# Designing a minibinder against an Actinoplanes helix-turn-helix protein

This site poses a problem of mixed chemistry. Valine, leucine and isoleucine side chains lie close to charged residues and to loops with exposed backbone, so a binder has to cover nonpolar surface while finding partners for any polar groups it buries. The target is a helix-turn-helix protein from Actinoplanes, possibly one domain of a larger protein, and the binder is a 75-residue minibinder.

Target sequence: MPDIEPPDATTIRLEVVRRAIAAEVRAEMARQNKSLRDLADVVGLSHQSLALRVRGDIAFRSDELVLLATALHVPVEQFVRLSAAADAAAVA

Starting design: SSRRFKNLEELVEKIVEYYERRAEEPNAYETFKAIMAHFDEEYKEYKRKGEVKNPERFEELRERAERVLERLRRQ

Modelled complex:
């Protein structure tokens, strides 16, 4: 029996991952009381560009996540943990 | 350009290591599969732009990820 996934399912899963990563970044920023202004220069983005990524509208690139993790003093894999993905799917 | 690809390799390695160690999490198979697909899109972009000079390490990471996915599927 072939396990062919429809293309729309793949698109949905990529969007879920994007939003989950953004949610974890936002959660860590809130825990440390860090603003977009505090982090934009560190990650090499304008304030507006970082805002789009933190909102989950545009995906973070891997280098941006590494720089964020360094600046926030957390392991980078925190942003891609399983619990964050499940929570992002449920968040309103 | 090669710095961005190197950062991608480093991140993917950490992700693969995390799932190698924490295979018992709920939804680990679906989540890890989706996360790998997400960063594979970034890899394809770098490859298309000619920014992937040493793909061998990333291909090894993909093979490790496939082994982890197979283990998670069996659970």
């Amino acid at each position: 029996m072939p396990d062919i996934e429809p293309p729309d399912a793949t698109t949905i899963r990529l969007e879920v991952v994007r939003r989950a990563i953004a949610a974890e970044v936002r959660a860590e920023m809130a825990r440390q009381n860090k603003s977009l202004r505090d982090l934009a220069d560190v990650v090499g983005l304008s304030h507006q560009s970082l805002a789009l990524r933190v909102r989950g509208d545009i995906a973070f690139r891997s280098d941006e996540l590494v720089l964020l993790a360094t600046a926030l003093h957390v392991p980078v894999e925190q942003f891609v943990r399983l619990s964050a993905a499940a929570d992002a799917a449920a968040v309103a | 350009s090669s710095r961005r690809f190197k950062n991608l390799e480093e991140l993917v390695e950490k992700i693969v290591e995390y799932y190698e160690r924490r295979a018992e999490e709920p939804n680990a198979y679906e989540t890890f599969k989706a996360i790998m697909a997400h960063f594979d899109e970034e890899y394809k972009e770098y490859k298309r732009k000619g920014e992937v000079k040493n793909p061998e390490r990333f291909e090894e990471l993909r093979e490790r990820a496939e082994r982890v996915l197979e283990r998670l599927r069996r659970q």

Every structure and binding change described here is a computational prediction, not an experimental observation. Each round makes substitutions in the current lead, the best design so far, and is compared with it. Residues belong to the binder unless marked as the target's.

At the start, helix 1 of the binder runs past target S62, D63, V76, V80 and R81. Helix 2 meets target V17, R18, I21, L65 and L82, as well as R61 and S62.

1. With L8N in helix 1 and F39Y in helix 2, the design is predicted to bind far more weakly. L8 rests against target S62 and makes a backbone hydrogen bond with it, whereas N8 only grazes that residue. F39 sits on target L65 and V80, which Y39 leaves for S62. Both substitutions add polarity to a nonpolar side chain, and either could be responsible. The starting design remains the current lead.

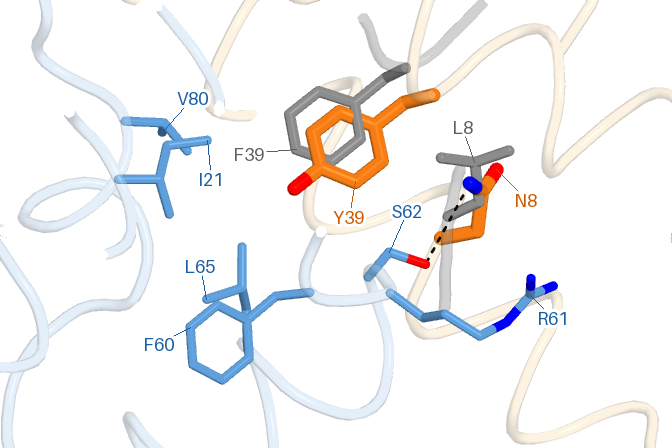
F39Y and L8N near target S62, L65 and V80, with old side chains in gray, new ones in orange and target residues in blue. Throughout, dashed lines are the polar contacts of just the one model drawn; the text counts only contacts that most of the models share.

2. P26I in a loop and I35R in helix 2 together give much weaker predicted binding, and are dropped. P26 has no lasting contact with the target, while I35 lightly touches target V17 and V80. The variant cannot be placed with confidence, so its contacts are unknown. A charge facing those valines is a plausible cause, but removing the proline could also disturb the loop.

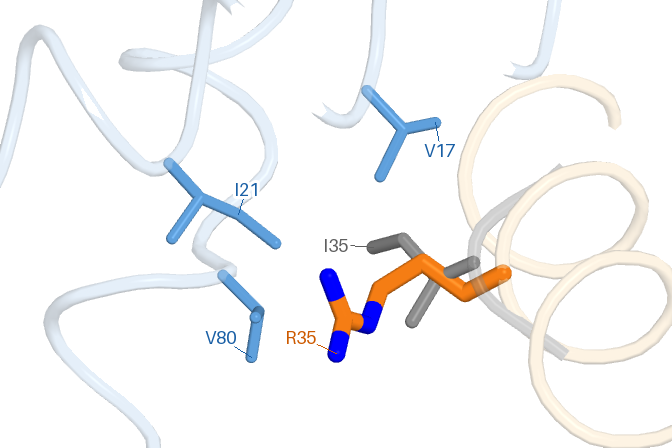
I35R near target V17, I21 and V80, with the variant laid onto the earlier design's pose.

3. Combining T31Y and H38L, both in helix 2, yields a design predicted to bind more tightly. T31 reaches only target L82, while the larger Y31 also covers V17, A20 and A86. H38 lies against target V17, R18 and I21, whereas L38 only brushes that area. Wider nonpolar coverage by the tyrosine may explain the gain, though this round cannot separate the substitutions. Both enter the current lead.

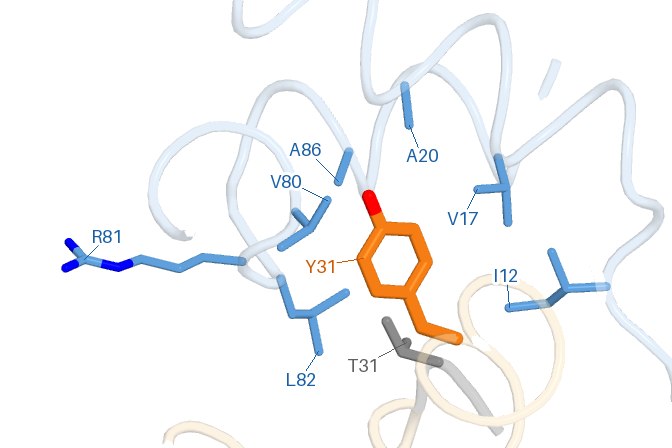
T31Y among target V17, A20, L82 and A86.

4. N7V, in helix 1, is also predicted to tighten binding and is kept. N7 contacts target D63, and V7 retains that contact while adding V66. Elsewhere, L38 settles against target L14. Valine probably suits this spot because it offers a nonpolar surface to the target's own valine.

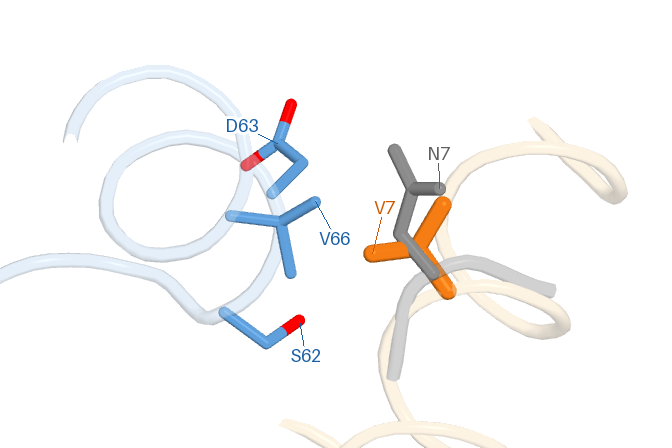
N7V beside target S62, D63 and V66.

5. K33L, in helix 2, leaves predicted binding about the same. Neither lysine nor leucine holds a steady contact with the target in this pose, so the added hydrophobic surface apparently has nothing to cover. The current lead keeps K33.

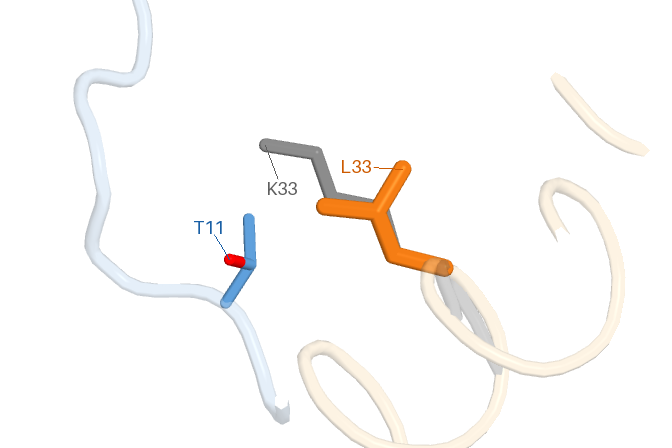
K33L near target T11, with the old binder laid onto the new pose.

6. The design carrying L38Y in helix 2 is predicted to bind more tightly. L38 touches target L14 and V17. Y38 spreads across target V17, R18, I21 and A59 and hydrogen-bonds to the backbone of F60. Tyrosine seems to suit both sides of this patch, with a ring for the nonpolar surface and a hydroxyl for the loop backbone. The pose also shifts, bringing Y29 onto target T10 and costing Y19 its hydrogen bonds to the backbone of target V80 and L82, so the effect may not be purely local. Y38 joins the current lead.

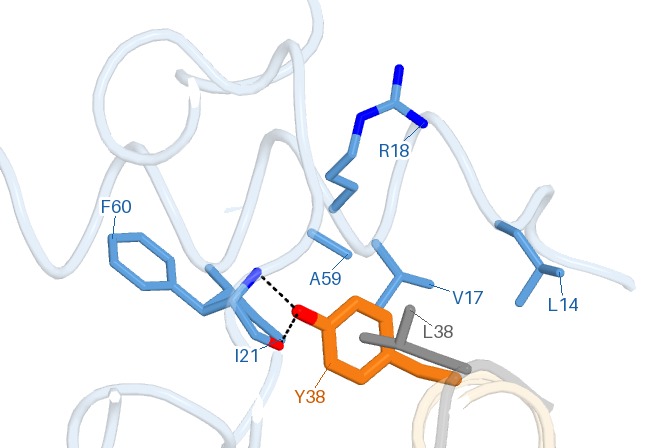
L38Y with target V17, R18, I21, A59 and F60.

7. Predicted binding weakens with F39R in helix 2. F39 lies against target S62, L65 and V80. R39 instead hydrogen-bonds to target S62 and the backbone of F60, and the pose moves, breaking the salt bridge from R4 to target D63. The new polar contacts apparently do not repay these losses. As with Y39 in round 1, leaving L65 and V80 accompanies a poorer result, and F39 stays.

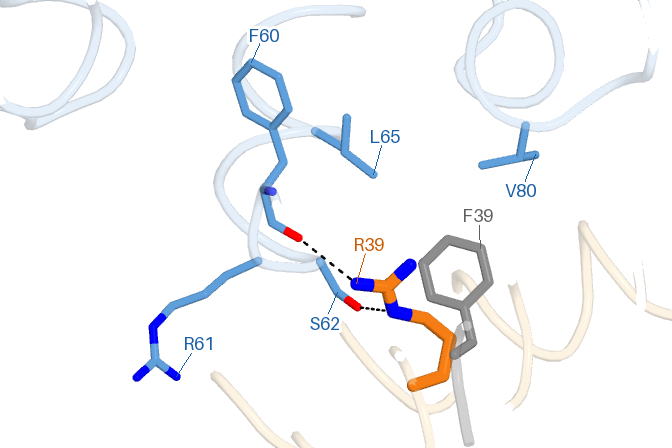
F39R near target F60, S62, L65 and V80.

8. I15L, in helix 1, makes no appreciable difference to predicted binding. Both isomers rest on target V80, suggesting that this contact tolerates a change in branching. I15 is retained.

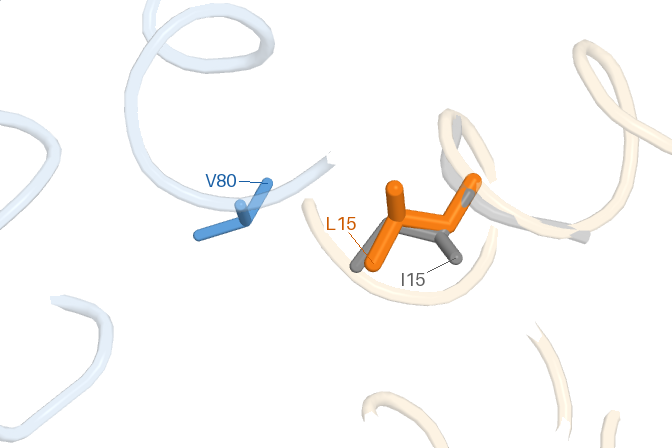
I15L against target V80.

9. With A34F and E42D in helix 2, the design is predicted to bind more weakly. A34 sits against target I12, while the bulky F34 meets T10 and R13. D42 keeps the hydrogen bonds that E42 makes to target S62, but no longer lies snugly against it. The pose shifts, and R4 loses its salt bridge to target D63. Extra bulk at 34 or shorter reach at 42 could be the cause, and neither substitution is kept.

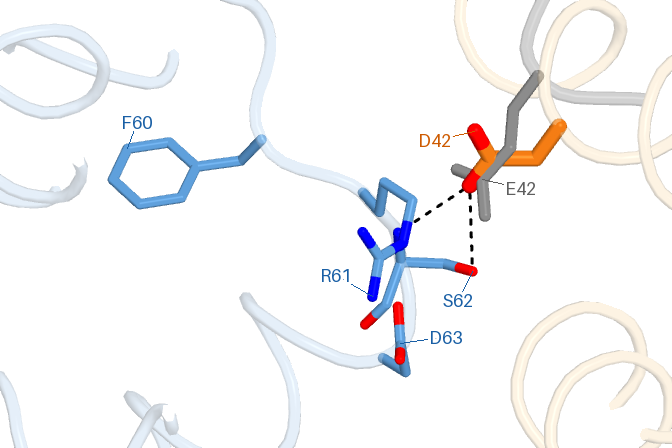
E42D beside target F60, R61, S62 and D63.

10. Weaker binding is predicted for R4F with K14E, both in helix 1. R4 forms a salt bridge with target D63, which F4 can only lean against. K14 pairs with target E77, and E14 turns that attraction into a meeting of like charges. Both changes look electrostatically unfavorable, but their shares are unknown. The current lead is unchanged.

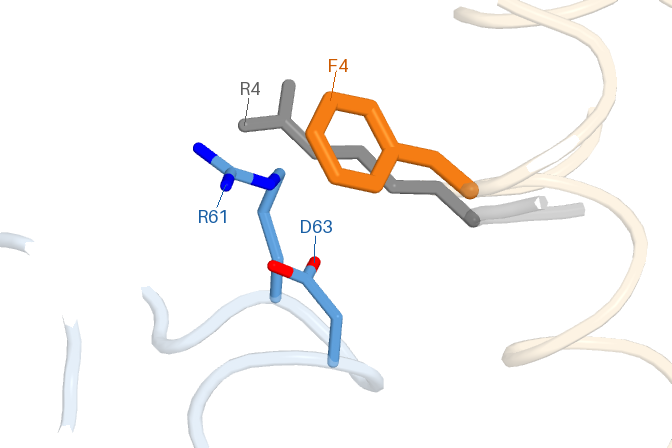
R4F near target R61 and D63.

11. After I35V in helix 2, predicted binding is essentially unchanged. The smaller valine still reaches target V80, while contacts elsewhere are both gained and lost. Either branched nonpolar residue appears adequate, and the current lead keeps I35.

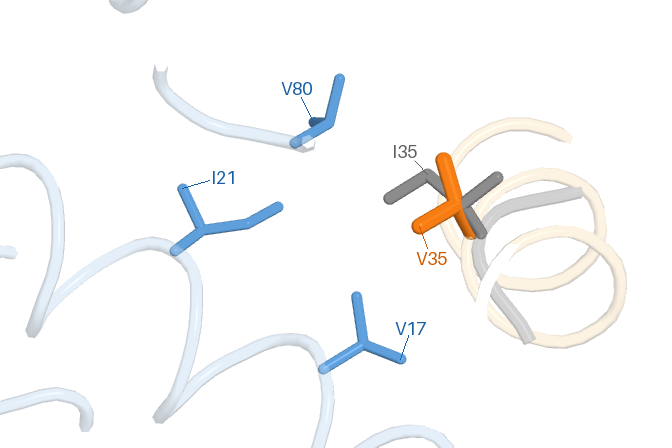
I35V near target V17, I21 and V80.

12. L8F in helix 1 and E41G in helix 2 are together predicted to weaken binding. F8 still contacts target S62 but lacks the backbone hydrogen bond seen with L8. E41 lies against target L14, a contact that glycine loses. Glycine also tends to destabilize helices, so several explanations remain open. Both substitutions are discarded.

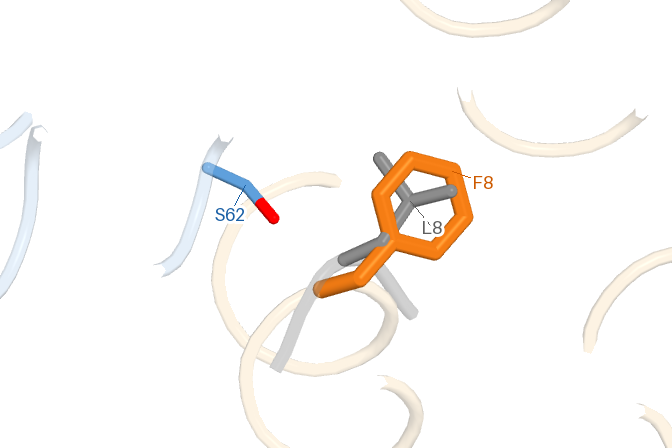
L8F beside target S62.

13. E42W, in helix 2, is predicted to bind far more weakly. E42 lies against target R61 and S62 and hydrogen-bonds to the side chain and backbone of S62. W42 touches more of the target, including F60 and L65, and bonds to the F60 backbone, but gives up the bonds to S62. L8 also loses target S62, and R4 its salt bridge to D63. The large ring probably disrupts a closely fitted polar arrangement, so E42 stays.

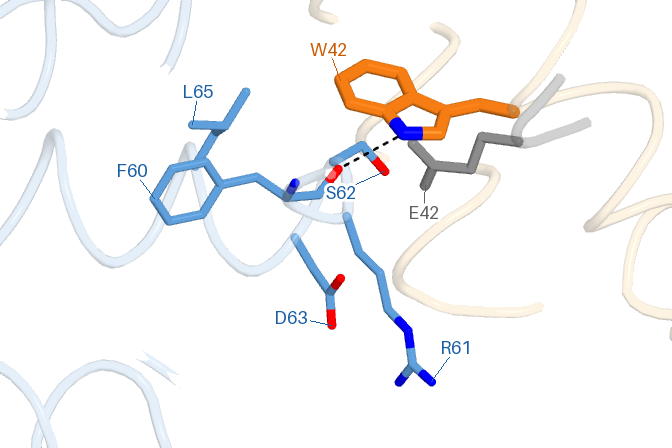
E42W among target F60, R61, S62 and L65.

14. The prediction for K14Y, in helix 1, is about level with the current lead. The lysine's salt bridge to target E77 gives way to a hydrogen bond and side-chain contact from tyrosine. A positive charge therefore seems dispensable here when another interaction replaces it. K14 is retained.

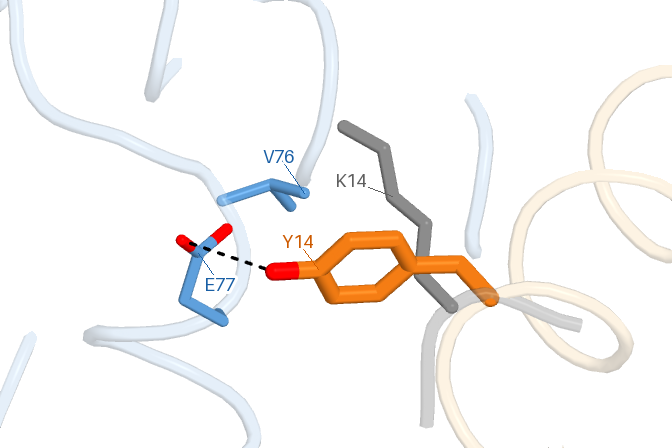
K14Y near target V76 and E77.

15. E42L, in helix 2, gives a design predicted to bind more weakly, and is set aside. L42 touches target R61 but cannot make the glutamate's hydrogen bonds to S62, and the salt bridge from R4 to target D63 is lost again. Removing the like charge near D63 is evidently not enough to compensate. Taken with rounds 9 and 13, this suggests that both the chemistry and the fit of glutamate matter.

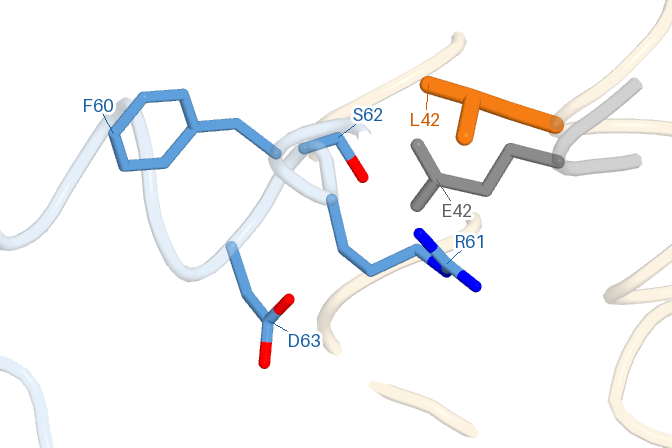
E42L beside target R61, S62 and D63.

16. Y31Q and Y38N, both in helix 2, lead to weaker predicted binding. In the current lead, Y31 covers target I12, L82 and S83 and hydrogen-bonds to D87, whereas Q31 scarcely reaches L82. N38 keeps only target V17, losing R18, I21, A59 and the bond to the F60 backbone. The smaller amides seem unable to replace the rings' coverage, although the loss cannot be divided between them. Both tyrosines stay.

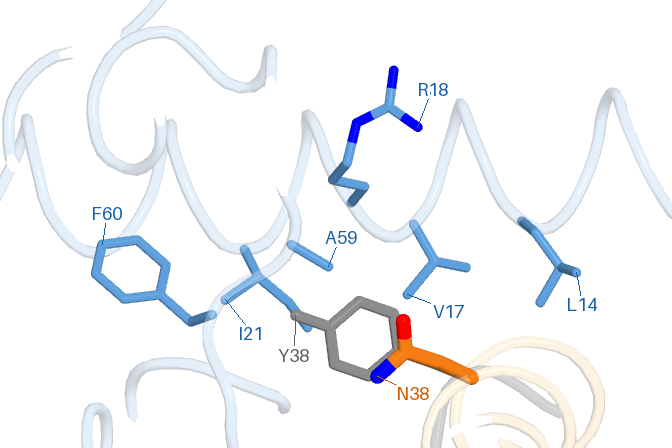
Y38N near target V17, R18, I21, A59 and F60.

The best design overall is the one from round 6, which differs from the start by N7V, T31Y and H38Y. It is predicted to bind far more tightly than the starting design, and its interface is modelled with confidence.

Final design: SSRRFKVLEELVEKIVEYYERRAEEPNAYEYFKAIMAYFDEEYKEYKRKGEVKNPERFEELRERAERVLERLRRQ

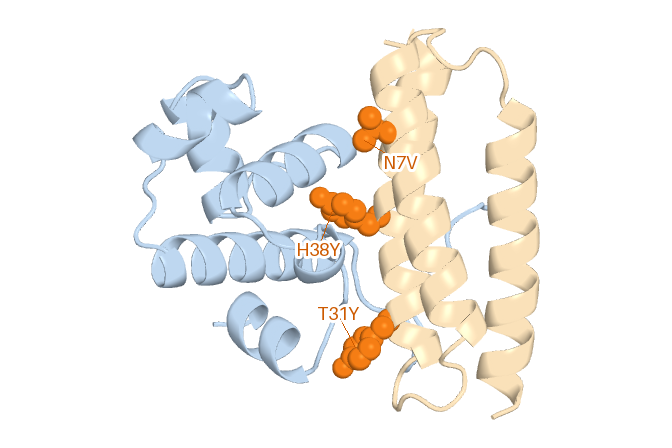
The whole final complex, with the target in pale blue, the binder in pale orange and side chains that differ from the start as orange spheres.

The predictions favor a binder that covers this target's nonpolar patches while preserving the polar contacts around target S62. On helix 2, they favor tyrosine at 38, spanning target V17, I21 and A59 and reaching the F60 backbone, phenylalanine at 39 against target L65 and V80, and glutamate at 42 to hydrogen-bond with target S62. Tyrosine at 31, near target L82, also belongs to the favored design, though it is never tested alone.

On helix 1, the predictions favor valine at 7 beside target V66. L8 at target S62 and R4 paired with target D63 look worth keeping, on evidence from combined substitutions only. There is some freedom elsewhere: isoleucine or leucine at 15 and isoleucine or valine at 35 against target V80, and lysine or tyrosine at 14 facing target E77.

The clearest things to avoid are arginine at 39 and tryptophan or leucine at 42. Paired substitutions also caution against a charge at 35, an acid at 14, bulk at 34, glycine at 41 and small amides in place of the tyrosines at 31 and 38.